# Designing a minibinder against a RES/Xre antitoxin

The target is a type II RES/Xre toxin-antitoxin system antitoxin from the Telluria group, possibly a single domain of it.

Target sequence: MVAFAGDTGELIHQMRAGTPVRAIAGVAAKLGVSEEKLFELLRLPECNMNSRIVKDDLLSPTEQDRIYRAEKVLEKALAVLEDRDAARTWLRQSNRSIGGEAPLELLDTEVGYELVMDTLGRIEYGVIS

Starting binder: MLSREEAREMARQQRRRYSRSVRLSPEDEELADEPVRRLEEALDALPAGDPEGVNEAFDQFLIDWVQFRRRVR

Predicted starting complex, target first:
Amino acid sequence: MVAFAGDTGELIHQMRAGTPVRAIAGVAAKLGVSEEKLFELLRLPECNMNSRIVKDDLLSPTEQDRIYRAEKVLEKALAVLEDRDAARTWLRQSNRSIGGEAPLELLDTEVGYELVMDTLGRIEYGVIS
Amino acid sequence: MLSREEAREMARQQRRRYSRSVRLSPEDEELADEPVRRLEEALDALPAGDPEGVNEAFDQFLIDWVQFRRRVR
Repeated sequence: MVAFAGDTGELIHQMRAGTPVRAIAGVAAKLGVSEEKLFELLRLPECNMNSRIVKDDLLSPTEQDRIYRAEKVLEKALAVLEDRDAARTWLRQSNRSIGGEAPLELLDTEVGYELVMDTLGRIEYGVIS
Repeated sequence: MLSREEAREMARQQRRRYSRSVRLSPEDEELADEPVRRLEEALDALPAGDPEGVNEAFDQFLIDWVQFRRRVR
């Protein structure tokens, strides 16, 4: 499964049903990072991913939330910056306007996620914080 | 992480890609060059070994570039 899709009602159903561990590879590829680096950036403890993929395990709720946030911020960054390399770089580089950490590193909290999304909105409309 | 040279090249590539997809008037060509020029000036002013400064300069380039596109769109 590549990512979360559909309207809000479908998304809520998908999240309650769970996301397979195998979806990690697709998200990491979109972000241009290894699966290990993705977990590091999202502050997730590494676990036995090969074993979990073979068993068709689901992501934990924490893993699912942070992967969802990563997908959403990437989607927004691509829409705003309209350049894949720029979006990937922006998400991985420290950013003083959001506290000096990389945007991907702020997705462990809802407040951090909201800050990243607000920052992209300010870039889109030219409002400097 | 992002070097001075990488930031410069990414900005120049973004400018070049835009020209391949959009034909601009001479006046708008000058506007399109301003974000890259400002980035290069900012990078030239940074002390050696200042990765945070490079990131800040590149972030400002991205803001400037998005605003340029909205202005000419």

Binding has not been measured, and all structures and outcomes here are computational predictions.

## Helix 3 and the binder's termini

The first mutant, V66L in the binder's helix 3, gives a large predicted loss against the starting design, our initial reference. V66 rests on the target's I123 and E124. With leucine the binder cannot be placed reliably, so perhaps this spot has no room for a longer side chain.

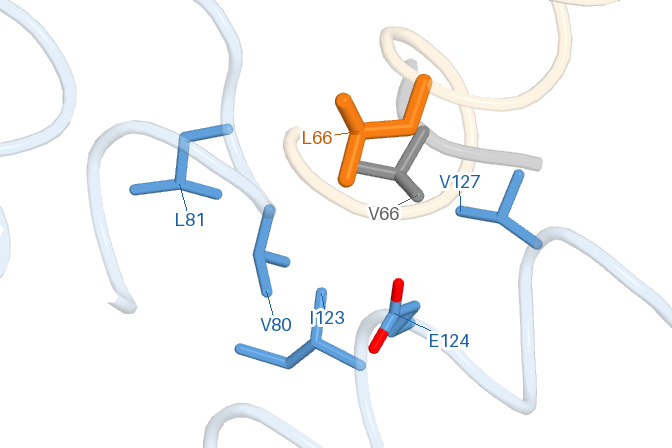
V66L near target V80, L81, I123, E124 and V127, with the old side chain gray, the new one orange and target residues blue. Each close-up shows one of several predicted models, with close polar atoms joined by dashes; the text counts only contacts that most of the models share.

With E52D and Q67M, the modelled interface deteriorates sharply. In the reference, E52 forms a salt bridge with target R96, while Q67 hydrogen-bonds to the backbone of target I123 and lies against G126. Aspartate has less reach and methionine cannot donate that bond, but the mutant's docking is too uncertain to implicate either.

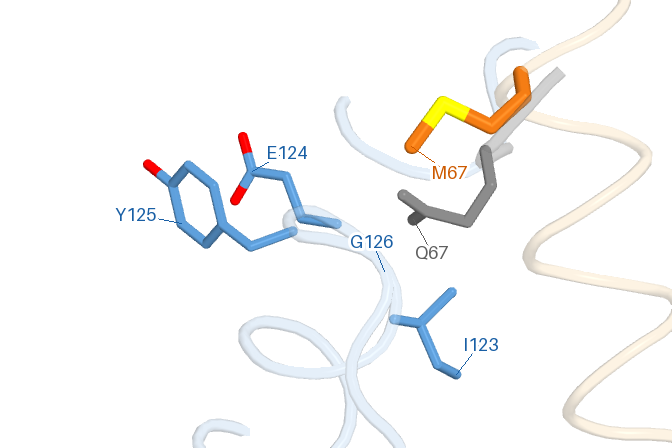
Q67M with target I123, E124, Y125 and G126.

Combining E56R with R73M is expected to reduce affinity greatly. Binder E56 pairs with target R96, and binder R73, in the C-terminal tail, with target E82. No dependable complex emerges, plausibly because one salt bridge becomes a meeting of like charges while the other loses its charged partner.

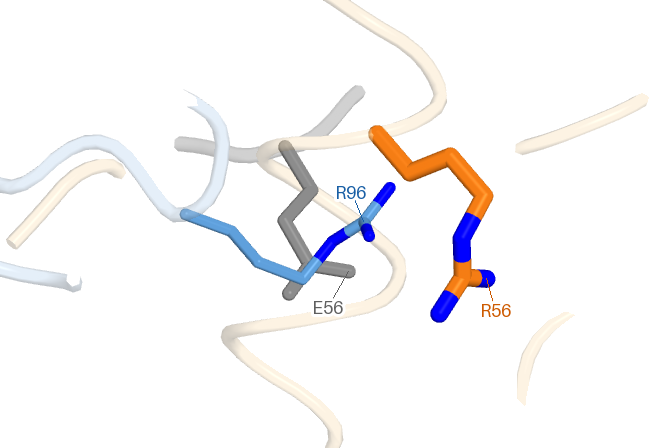
E56R beside target R96.

R69D alone brings a large predicted loss. The arginine hydrogen-bonds to the backbone of target V80, lies along E82 and forms a salt bridge with it. The mutant has no trustworthy binding mode; a likely reason is that aspartate puts negative charge beside the acidic E82.

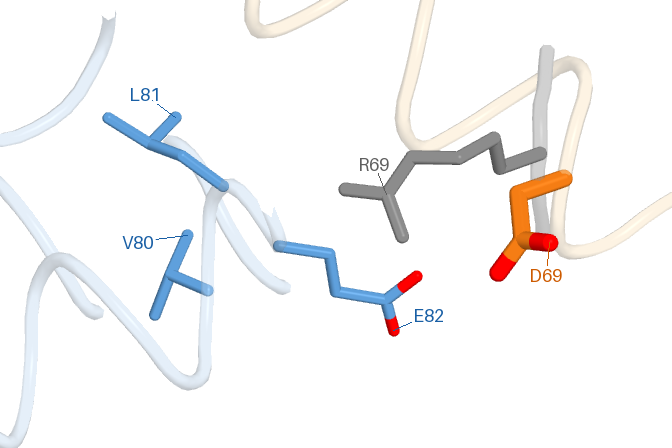
R69D with target V80, L81 and E82.

The modelled interface also deteriorates badly with L2F and L62I. L2, in the N-terminal loop, touches target T89, and L62 in helix 3 nestles against target L81 and W90. The binder's placement becomes uncertain. Both replacements remain hydrophobic, which suggests that shape matters at one or both sites.

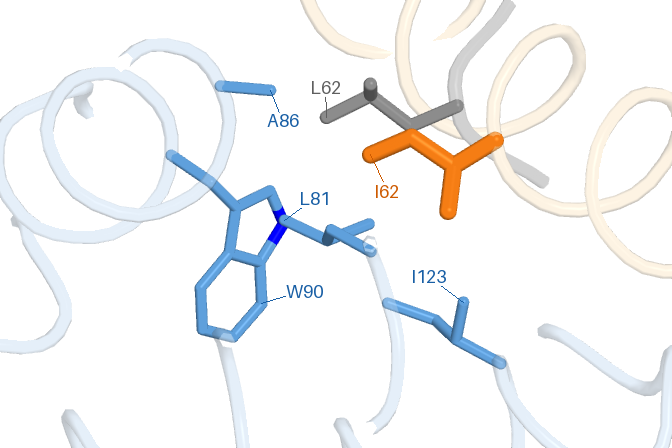
L62I with target L81, A86, W90 and I123.

E52Q plus L62F is a predicted loss. Glutamine removes the charge that pairs with target R96, and phenylalanine brings a rigid ring to the leucine's site on target L81 and W90. Crowding is plausible, although the new contacts cannot be read with confidence.

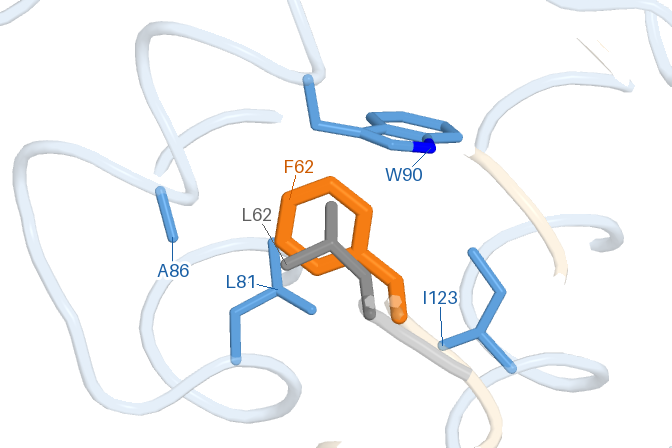
L62F with target L81, A86, W90 and I123.

L2I with E56I is expected to reduce affinity. The first replacement reshapes the side chain on target T89, and the second removes an acid that rests on and pairs with target R96. The missing salt bridge is a reasonable suspect, but the mutant has no settled position from which to judge.

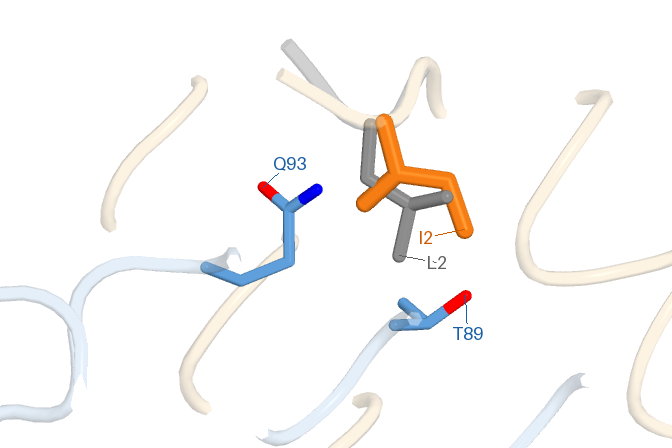
L2I near target T89 and Q93, with the mutant superimposed on the reference pose.

For V66Y and R73Y, the predicted loss is large and the docking unreliable. A bulky ring replaces the valine on target I123 and E124, and the tail gives up its salt bridge to target E82. This fits the tight space inferred from V66L, though R73Y may contribute.

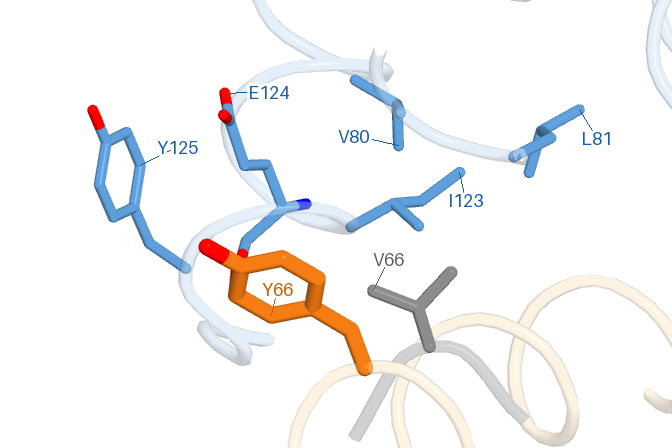
V66Y with target V80, L81, I123, E124 and Y125.

## Helix 1 at the target's D83 and D85

The modelled interface deteriorates with Q14F and R17Q. Both original helix 1 residues meet target D83, Q14 by packing and R17 through a salt bridge. The mutant adds bulk and removes positive charge there, and either might explain why no convincing complex forms.

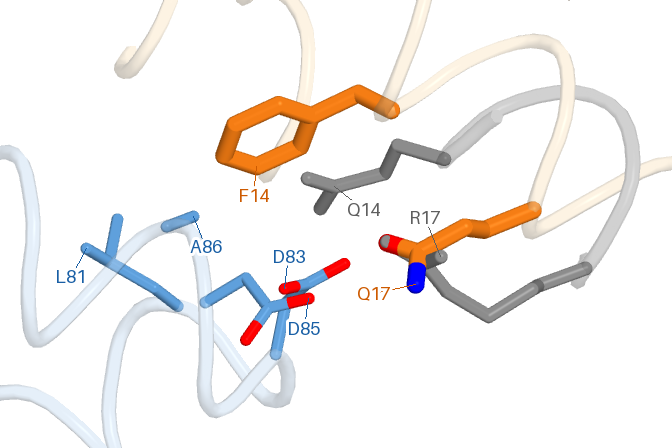
Q14F and R17Q with target L81, D83, D85 and A86.

M10K gives a predicted loss. The methionine lies against target D85 and T89. Lysine could in principle pair with D85, yet the binder finds no clear placement, suggesting that this position suits nonpolar packing better than a charge.

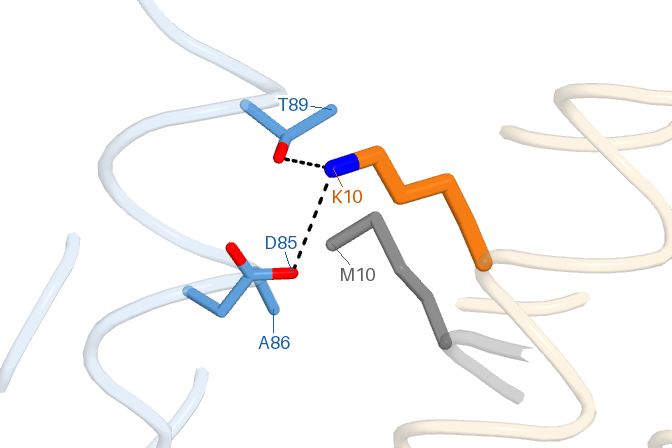
M10K with target D85, A86 and T89.

## Around the target's W90 and the S94–S97 loop

E56D is expected to enhance affinity and becomes the reference. Like the glutamate, the aspartate rests against target R96 and forms a salt bridge with it. The unchanged contacts do not explain the gain, though a shorter, less flexible acid may cost less to hold in place.

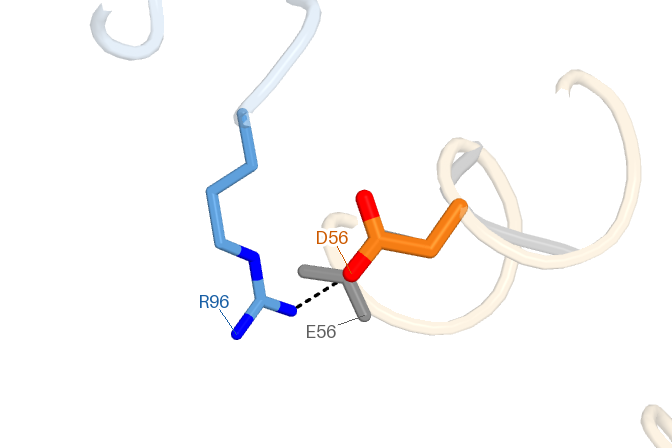
E56D beside target R96.

Against this new reference, N55R with R70V is a large predicted loss. Binder N55 hydrogen-bonds to target S94, including its backbone, while R70 lies on target Y125. The mutant cannot be docked with confidence. Arginine may be too long for the asparagine's bonds, and valine too short to reach Y125.

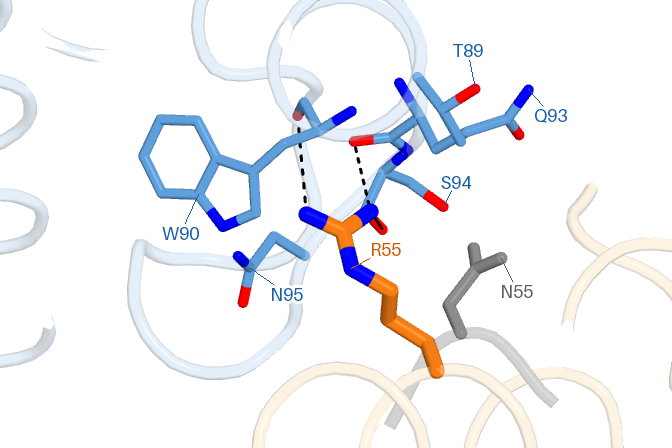
N55R with target T89, W90, Q93, S94 and N95.

R17M and N55H together make the modelled interface deteriorate steeply. Methionine cannot keep the salt bridge to target D83, and histidine has a different hydrogen-bonding geometry from the asparagine facing target S94. With the binding mode unresolved, either could be responsible.

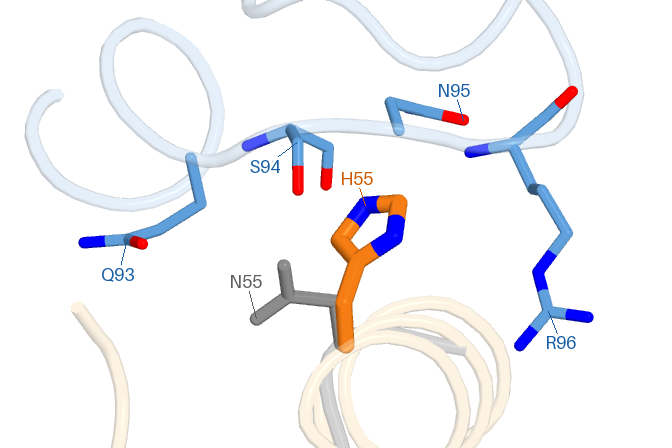
N55H near target Q93, S94, N95 and R96, with the mutant overlaid on the reference pose.

R17K with D59H yields a large predicted gain, and both are carried forward. K17 preserves the salt bridge to target D83. Where D59 only grazes target W90 and N95, H59 hydrogen-bonds to both and packs against them and I123. A ring that offers both polar atoms and a flat face suits this mixed surface, so histidine is the likelier source of the gain, although it is never tested alone.

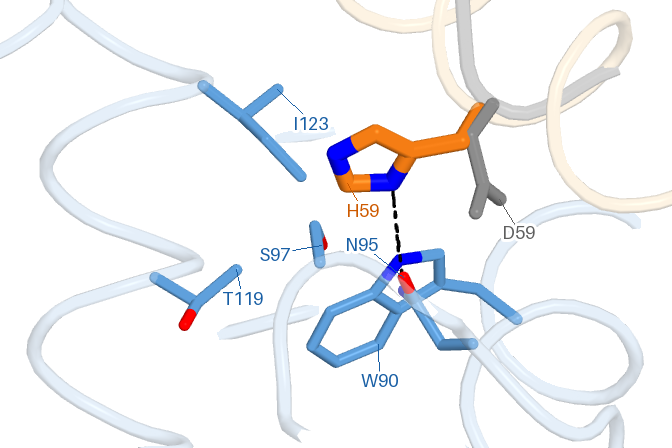
D59H with target W90, N95, S97, T119 and I123.

## Helix 1 at the target's A86

With M10I and Q14M the modelled interface improves, making this mutant the reference. Position 10 keeps target T89 and trades D85 for A86. Position 14 stays on target D83 and also reaches A86, while giving up a hydrogen bond to the L81 backbone.

Elsewhere, binder F58 now packs on target A86 and the backbone of L2 bonds to target Q93, while Q67 loses its bond to the target's I123 backbone. Better nonpolar coverage of A86 may account for the pair's advantage.

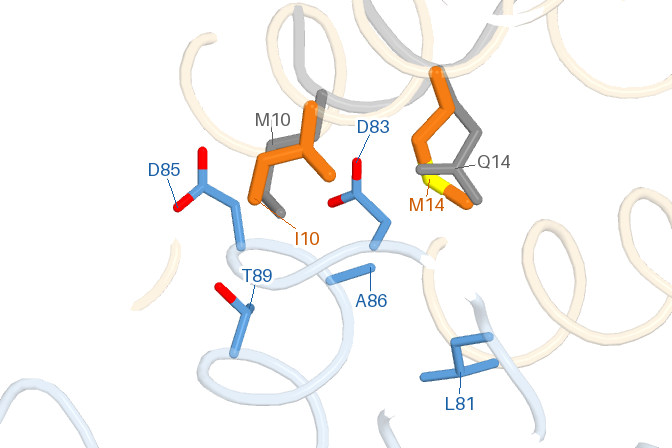
M10I and Q14M with target L81, D83, D85, A86 and T89.

## The rim and the L62 contact

E52M with R69M leaves predicted affinity about the same, so the reference stands. E52 by now scarcely reaches target S94 and R96, whereas M52 packs against S94, N95, R96 and G100. M69 still lies on target E82 but loses the salt bridge and the bonds to the V80 and L81 backbones.

Binder N55 also swaps a hydrogen bond to target S94 for packing, H59 loses its bond to target N95, and D56 gains one to the target's R96 backbone. These changes may cancel. In this setting, a neutral residue at 69 is tolerated.

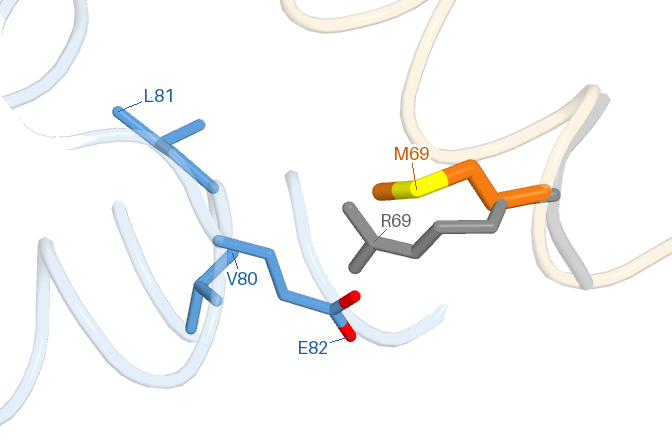
R69M with target V80, L81 and E82.

M1L makes no appreciable difference to the modelled interface and is not kept. Either residue merely brushes target Q93, so there is probably little to gain or lose.

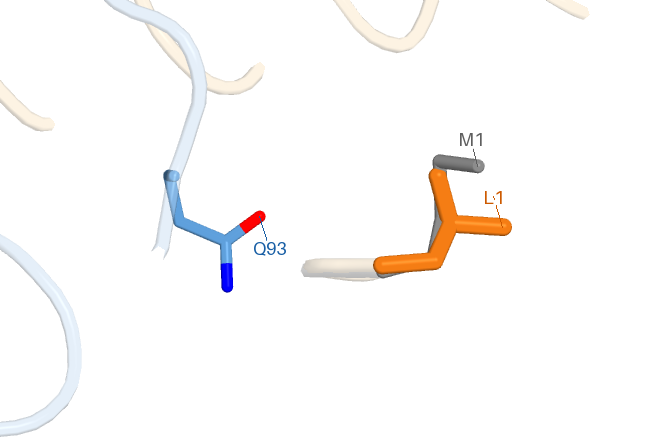
M1L beside target Q93.

E40D plus Q67A is likewise predicted to be neutral, and the reference is unchanged. Position 40, in helix 2, has no lasting target contact with either acid. Alanine drops Q67's faint touch on target V127, while binder R70 gains a bond to the target's I123 backbone. Q67 appears dispensable in this reference.

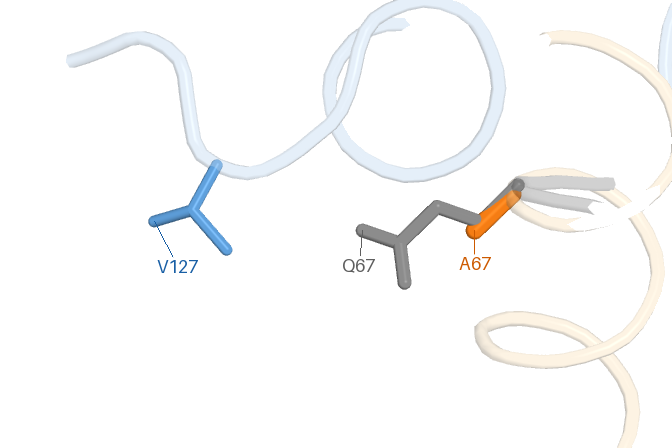
Q67A near target V127.

L2E with L62Q is expected to reduce affinity substantially and is dropped. E2 loses the leucine's packing on target T89 and Q93, along with the backbone bond to Q93. Q62 still touches target L81 and W90 and adds a bond to the A86 backbone, but it brings a polar group into a hydrophobic site.

Binder I10 also leaves target T89, F58 leaves A86, and H59 loses its bond to W90. The two replacements together seem to loosen the central packing.

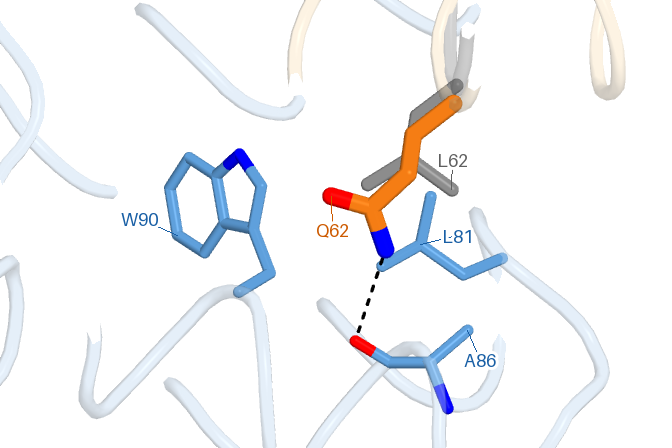
L62Q with target L81, A86 and W90.

## The whole interface

The best design carries M10I, Q14M, R17K, E56D and D59H. Its interface is modelled with confidence and represents a large predicted gain over the start.

Final binder: MLSREEAREIARQMRRKYSRSVRLSPEDEELADEPVRRLEEALDALPAGDPEGVNDAFHQFLIDWVQFRRRVR

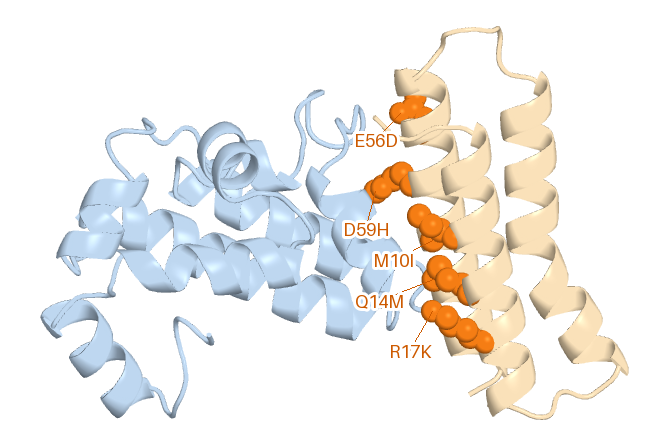
The final complex, with the target pale blue, the binder pale orange and side chains that differ from the start as orange spheres.

The predictions favor a closely fitted nonpolar center. Binder L2, I10, M14 and F58 cover the target's A86 and T89 between them, L62 sits on target L81 and W90, and a compact V66 meets target I123 and E124. Histidine at 59 appears well suited to packing on target W90 and I123 while hydrogen-bonding to W90, N95 and S97.

Around that center, they favor complementary polar groups: a positive residue at 17 for target D83, a short acid at 56 for target R96, and asparagine at 55 for target S94. Binder R69 and R73 pair with target E82, and R70 rests on target Y125. Positions 1, 40 and 67 look more forgiving in the improved design, as does 69 when methionine is placed at both 52 and 69.

The clearest things to avoid, on these predictions, are extra bulk at 66, lysine at 10 and an acid at 69. Replacing L2, N55, L62, R70 or R73, or removing the charge at 17 or 56, also looks unfavorable, though that evidence comes entirely from double mutants.